User: The target is a Pseudomonas protein containing a Rap1a immunity protein domain, and the binder is a nanobody. What does the site look like?

Target sequence: MKPKILLAFVLVACCWGESAMAKGSQLLQQCQETLLIFDGGTSKHPADAARCLGTINGTVDGLDIANSFYSDQVKKDLPPVICWPDEAVTKDQSVRIIVKYLREHPEKLHMGNSLLITLALVSAFPCGKG

Starting nanobody: QVQLVESGGGMVQPGGSLRLSCAASGFPTRYTDASWVRRAPGKGPEWVSYINWDGSKIIYADSVKGRFTISRDNAKNTLYLQMNSLKPEDTALYYCARIYRGLQSHTTYWGQGTQVTVSS

Expert: The site spans helices and loops. It offers acidic side chains (D64, D72, D77, D86), a hydrophobic patch (V60, W84, V89), the prolines P79 and P80, and loop backbone available for hydrogen bonds. Numbering runs sequentially along each chain and follows no antibody scheme. All structures are predicted, and each outcome comes from comparing computed interfaces, with nothing measured.

User: What does P28A/Q104L do to the starting nanobody?

Expert: It ranks far worse. In the starting design, P28 in CDR1 rests on target S68, while Q104 in CDR3 lies against target K91 and hydrogen-bonds to the backbone of V89 and K91. The mutant has no reliable placement, so neither change can be singled out.

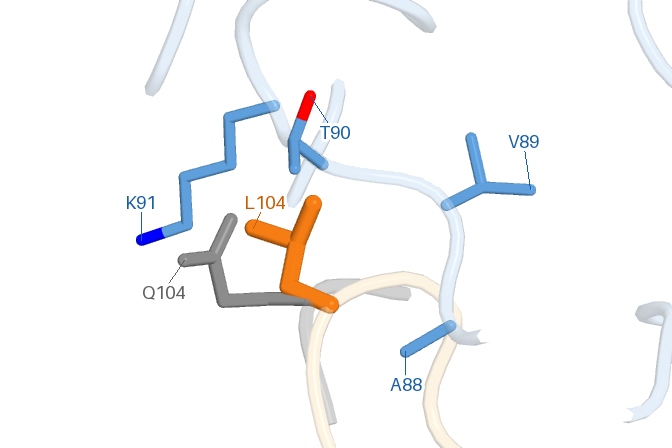
Q104L overlaid on the earlier pose near target A88, V89, T90 and K91, with the old side chain gray, the new one orange and target residues blue. Throughout, dashed lines are the polar contacts of just the one model drawn; the discussion ignores those that don't recur across predictions.

User: And W53Y/R101P?

Expert: The modelled interface deteriorates sharply. W53 in CDR2 covers target P79 and P80, and R101 in CDR3 forms a salt bridge with target D86. Proline removes that charge and may distort the loop, but the mutant's position is too uncertain to tell.

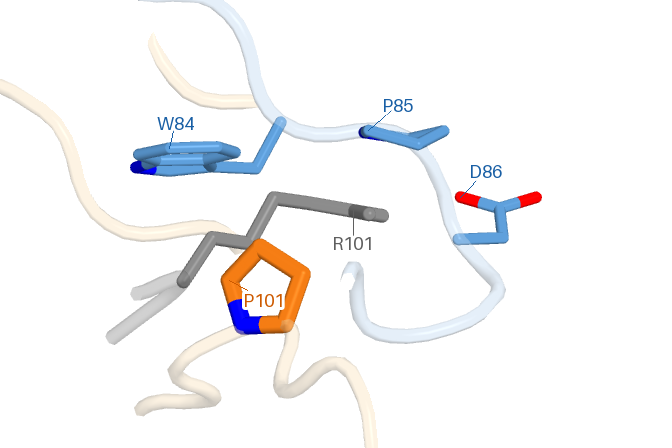
R101P overlaid on the earlier pose, with target W84, P85 and D86.

User: What about P28I/G102R?

Expert: This mutant ranks better and becomes the best design so far. The contacts do not explain why. I28 trades proline's contact with target S68 for glancing ones with S71, D72 and D77, and R102, like the glycine, only grazes target W84.

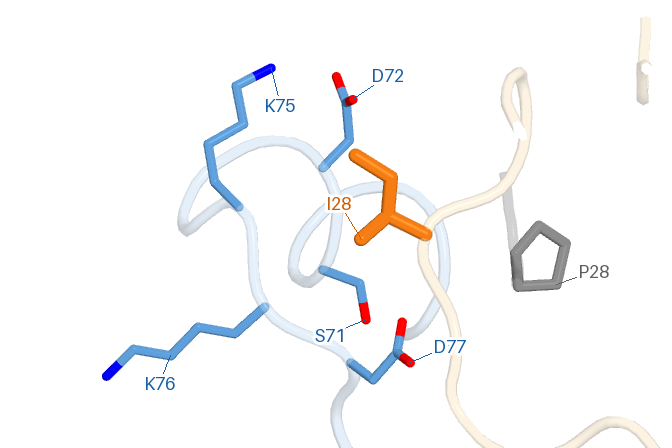
P28I near target S71, D72 and D77, with the old binder overlaid on the new pose.

User: What happens when R101K is added?

Expert: The ranking hardly moves, so R101 stays. Lysine keeps the salt bridge to target D86 and the packing on W84, but lacks arginine's hydrogen bond to the W84 backbone. The shared positive charge seems to be what matters.

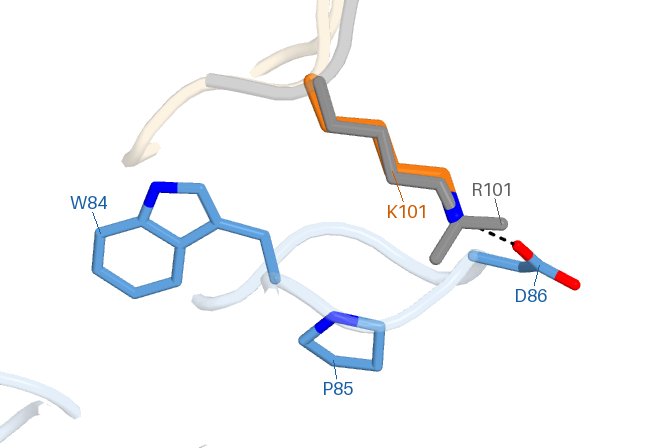
R101K beside target W84, P85 and D86.

User: How does T29L/Q104L fare?

Expert: The modelled interaction gets much weaker, and no dependable pose emerges. Binder T29 only brushes target N67 and D77, whereas Q104 hydrogen-bonds to the target's K91 backbone, which a leucine side chain cannot do. Both mutants with Q104L fall far, casting suspicion on it without isolating it.

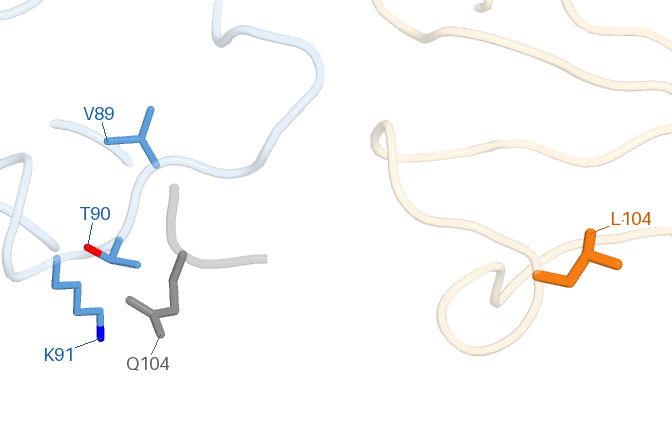
Q104L overlaid on the earlier pose, with target V89, T90 and K91.

User: And I28N/R102Y?

Expert: It ranks far worse. Binder I28 and R102 make only marginal contact with the target beforehand, and the mutant cannot be placed with confidence, so the drop is unexplained.

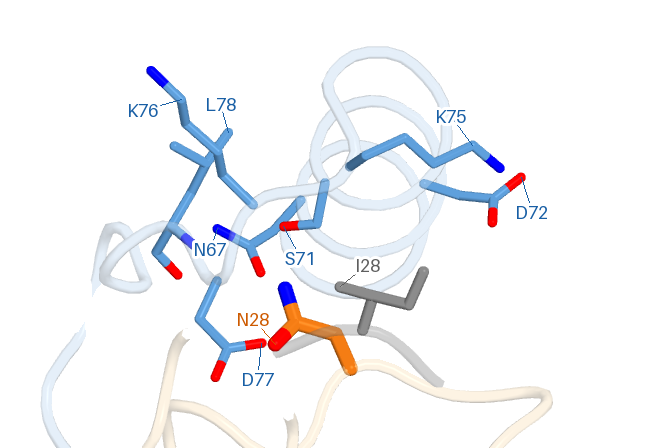
I28N overlaid on the earlier pose, near target S71, D72 and D77.

User: What does Y31A do?

Expert: The modelled interface improves greatly, and Y31A joins P28I/G102R in the best design so far. The tyrosine leans on target P80. Alanine instead sits against target D77 and makes a backbone-to-backbone hydrogen bond with L78. The binder's framework residues N74 and N77 also gain hydrogen bonds to target D77. The smaller side chain probably lets CDR1 settle closer to this target loop.

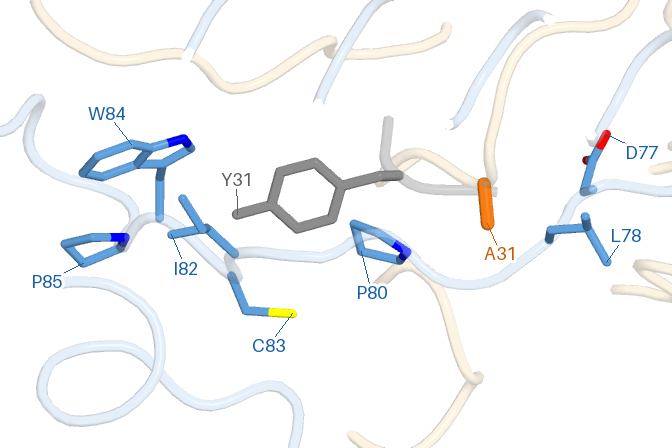
Y31A beside target D77, L78 and P80.

User: How about A31S/L103W?

Expert: That mutant ranks far worse. S31 keeps the backbone bond to target L78. Binder L103 occupies the hydrophobic patch, and tryptophan reaches further, to target I56 and N57. However, binder Q104 loses its hydrogen bond to target K91, and binder N77 its bond to target D77. The bulky ring may displace its neighbours, though serine could contribute too.

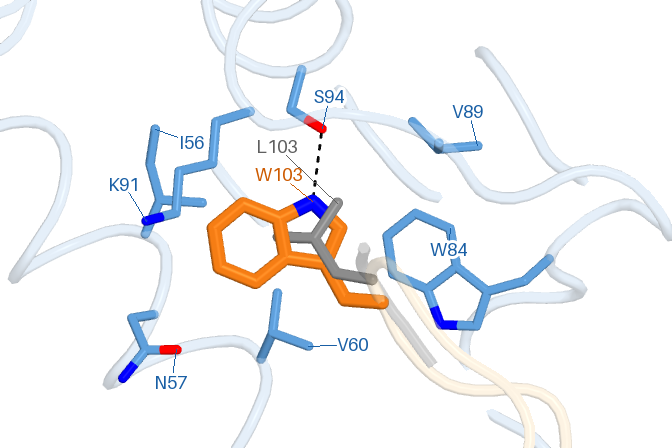
L103W among target I56, N57, V60, W84, V89, K91 and S94.

User: What comes of R101K/R102M?

Expert: The modelled interaction gets stronger, and both changes are carried forward. K101 retains the salt bridge to target D86 and hydrogen-bonds to the backbone of W84 in place of D86. M102 packs against target D64, which arginine only skims. Methionine is a plausible source of the gain, since R101K alone is about neutral, but that comparison comes from a design still carrying Y31.

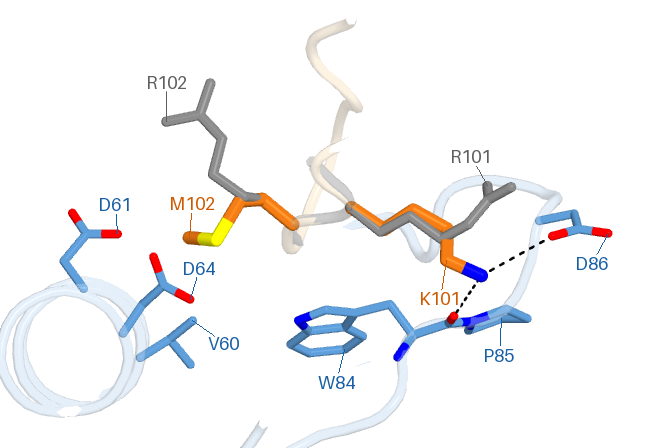
R101K/R102M beside target D64, W84, P85 and D86.

User: And A31Y/K101R?

Expert: The modelled interface deteriorates badly, leaving no trustworthy pose. Restoring tyrosine probably disrupts the close fit of A31 against target D77 and L78. Arginine at 101 pairs with target D86 in earlier designs, as lysine does, so it seems the less likely cause.

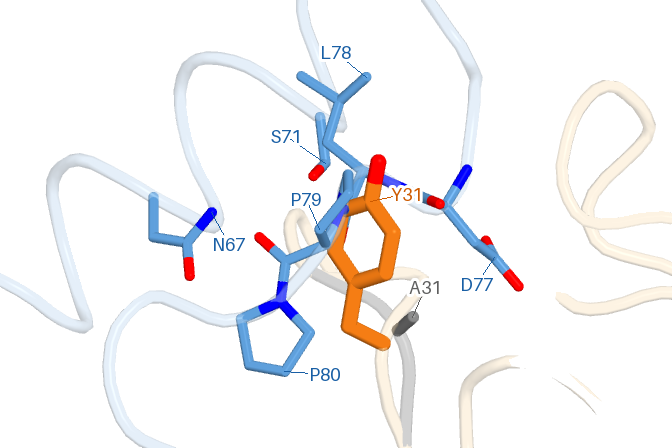
A31Y overlaid on the earlier pose, near target D77, L78 and P80.

User: What is the effect of F27L/D33Y?

Expert: It ranks far worse. Binder F27 lies across target S68, F69 and D72, while binder D33 sits near the like charge of target D86. Removing that repulsion might seem helpful, but any benefit may be outweighed by losing the ring at 27 or adding bulk at 33. The new contacts are too uncertain to say.

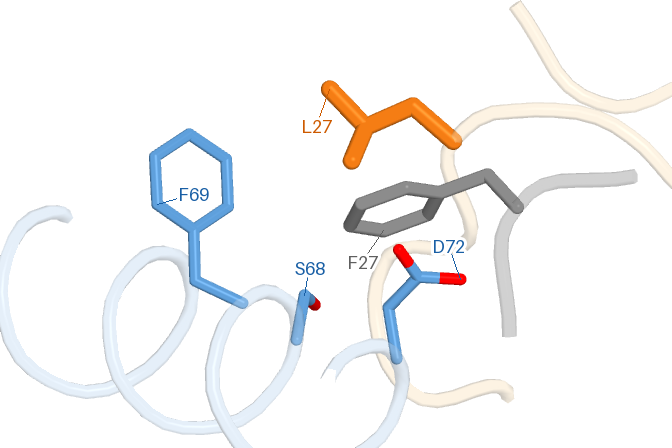
F27L beside target S68, F69 and D72.

User: And F27Y/R30L?

Expert: The modelled interaction becomes much weaker. Y27 still touches target S68 and F69 but leaves D72. L30 preserves arginine's packing on target N67 and P80, yet loses the salt bridge to D64. Binder I28 also loses a backbone bond to target D72. The missing charge is a likely contributor.

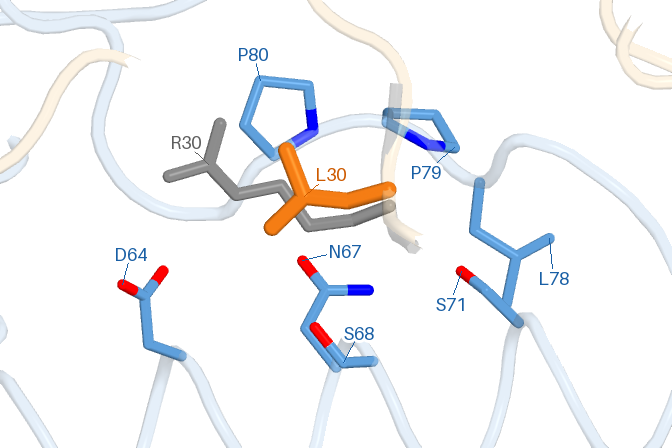
R30L near target D64, N67, S68 and P80.

User: How does R30V/M102L compare?

Expert: It ranks far below the best design so far. Both original residues contact target D64, R30 through its charge and M102 through packing. Shorter, branched side chains may fail to replace them, although there is no reliable pose to confirm this.

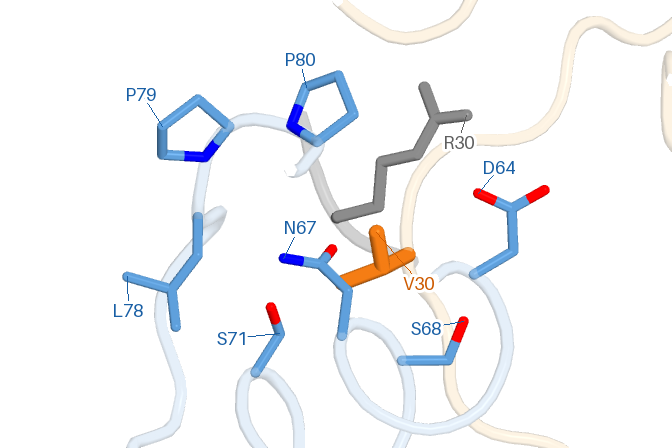
R30V near target D64, N67, S68 and P80.

User: What about M102R/Q104F?

Expert: The modelled interface deteriorates greatly. R102 gives up methionine's packing on target D64. F104 rests against target T90 and K91 but lacks glutamine's hydrogen bonds to V89 and K91. Binder F27 and I28 lose contacts as well, suggesting that changes in CDR3 can shift how CDR1 sits.

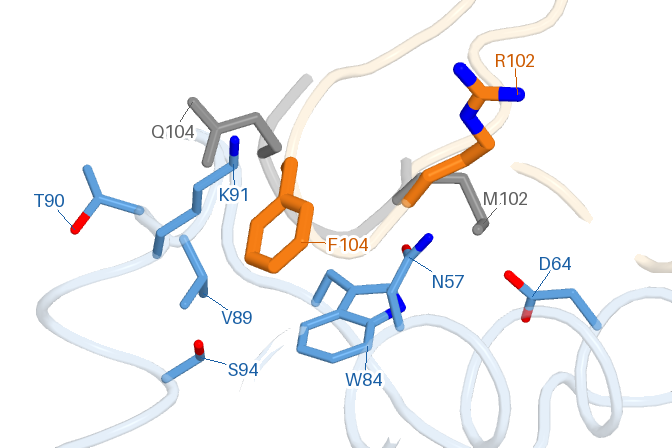
M102R/Q104F near target D64, W84, V89, T90 and K91.

User: And R30I/Y100N?

Expert: This one ranks far worse, with no dependable placement. Binder Y100 packs against target D64 and hydrogen-bonds to it and S68, while R30 supplies the salt bridge. Isoleucine has no charge and asparagine has less reach, so together they probably leave target D64 poorly partnered.

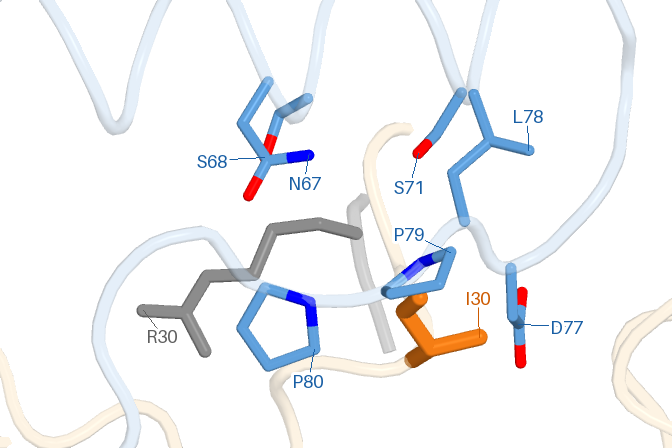
R30I overlaid on the earlier pose, near target N67, S68 and P80.

User: What does L103G do?

Expert: The modelled interaction gets far weaker. Leucine contacts target V60, W84, V89 and S94, whereas glycine offers only a backbone hydrogen bond to V89. Binder M102 gains contact with target V60 without making up the loss. This single change isolates position 103, whose value probably lies in covering the hydrophobic patch.

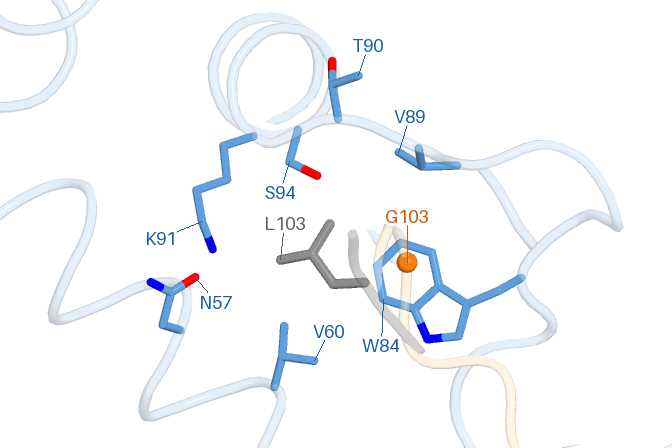
L103G beside target V60, W84, V89 and S94.

User: How does Y100Q/K101R turn out?

Expert: It ranks worse. Q100 keeps a hydrogen bond to target D64 but loses the ring's packing there and the bond to S68. R101 maintains the salt bridge to target D86. Retaining these polar links may be why the drop is not larger.

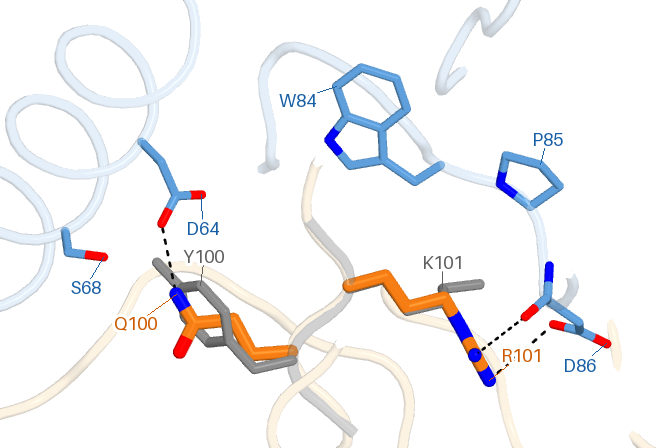
Y100Q/K101R with target D64, S68, W84, P85 and D86.

User: And F27S/R30Y?

Expert: The modelled interface deteriorates steeply. S27 scarcely reaches target S68 and F69, which phenylalanine covers. Y30 replaces the salt bridge to target D64 with a hydrogen bond, and binder I28 loses its hydrogen bonds to target D72. Either change could loosen CDR1 from the helix.

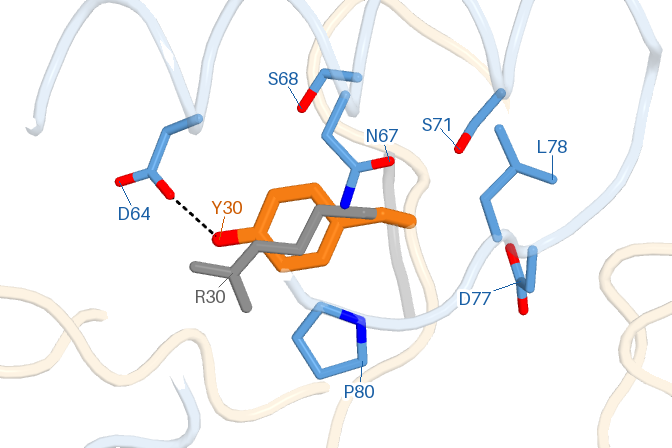
R30Y near target D64, N67, S68 and P80.

User: Which design ranks best overall?

Expert: The one carrying P28I/Y31A/R101K/G102M. It ranks far better than the start, and its interface is predicted with confidence.

Its sequence: QVQLVESGGGMVQPGGSLRLSCAASGFITRATDASWVRRAPGKGPEWVSYINWDGSKIIYADSVKGRFTISRDNAKNTLYLQMNSLKPEDTALYYCARIYKMLQSHTTYWGQGTQVTVSS

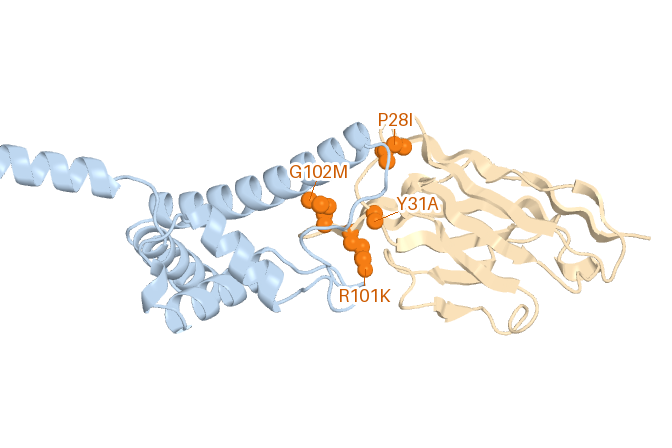
The whole final complex, with the target pale blue, the binder pale orange and side chains that differ from the start as orange spheres.

User: What does this target want from a binder?

Expert: The predictions favor positive charges facing the target's acids: R30 at target D64, R98 at target D77, and lysine or arginine at 101 for target D86. Binder Y100 and M102 add packing around D64. They also favor a leucine-sized side chain at 103 on the hydrophobic patch, with the aromatic F27 against target S68 and F69 and W53 over target P79 and P80.

Hydrogen bonds to the target's backbone complete the fit. A small residue at 31, alanine here, pairs with target L78, I28 with target D72, and Q104 with target V89 and K91.

The clearest evidence is for positions 31 and 103, where single changes have large effects; most other preferences rest on paired changes or contacts alone. The predictions argue against tyrosine at 31 and glycine at 103. More tentatively, they disfavor tryptophan at 103, an uncharged residue at 30, a hydrophobic one at 104, and replacing F27 or Y100.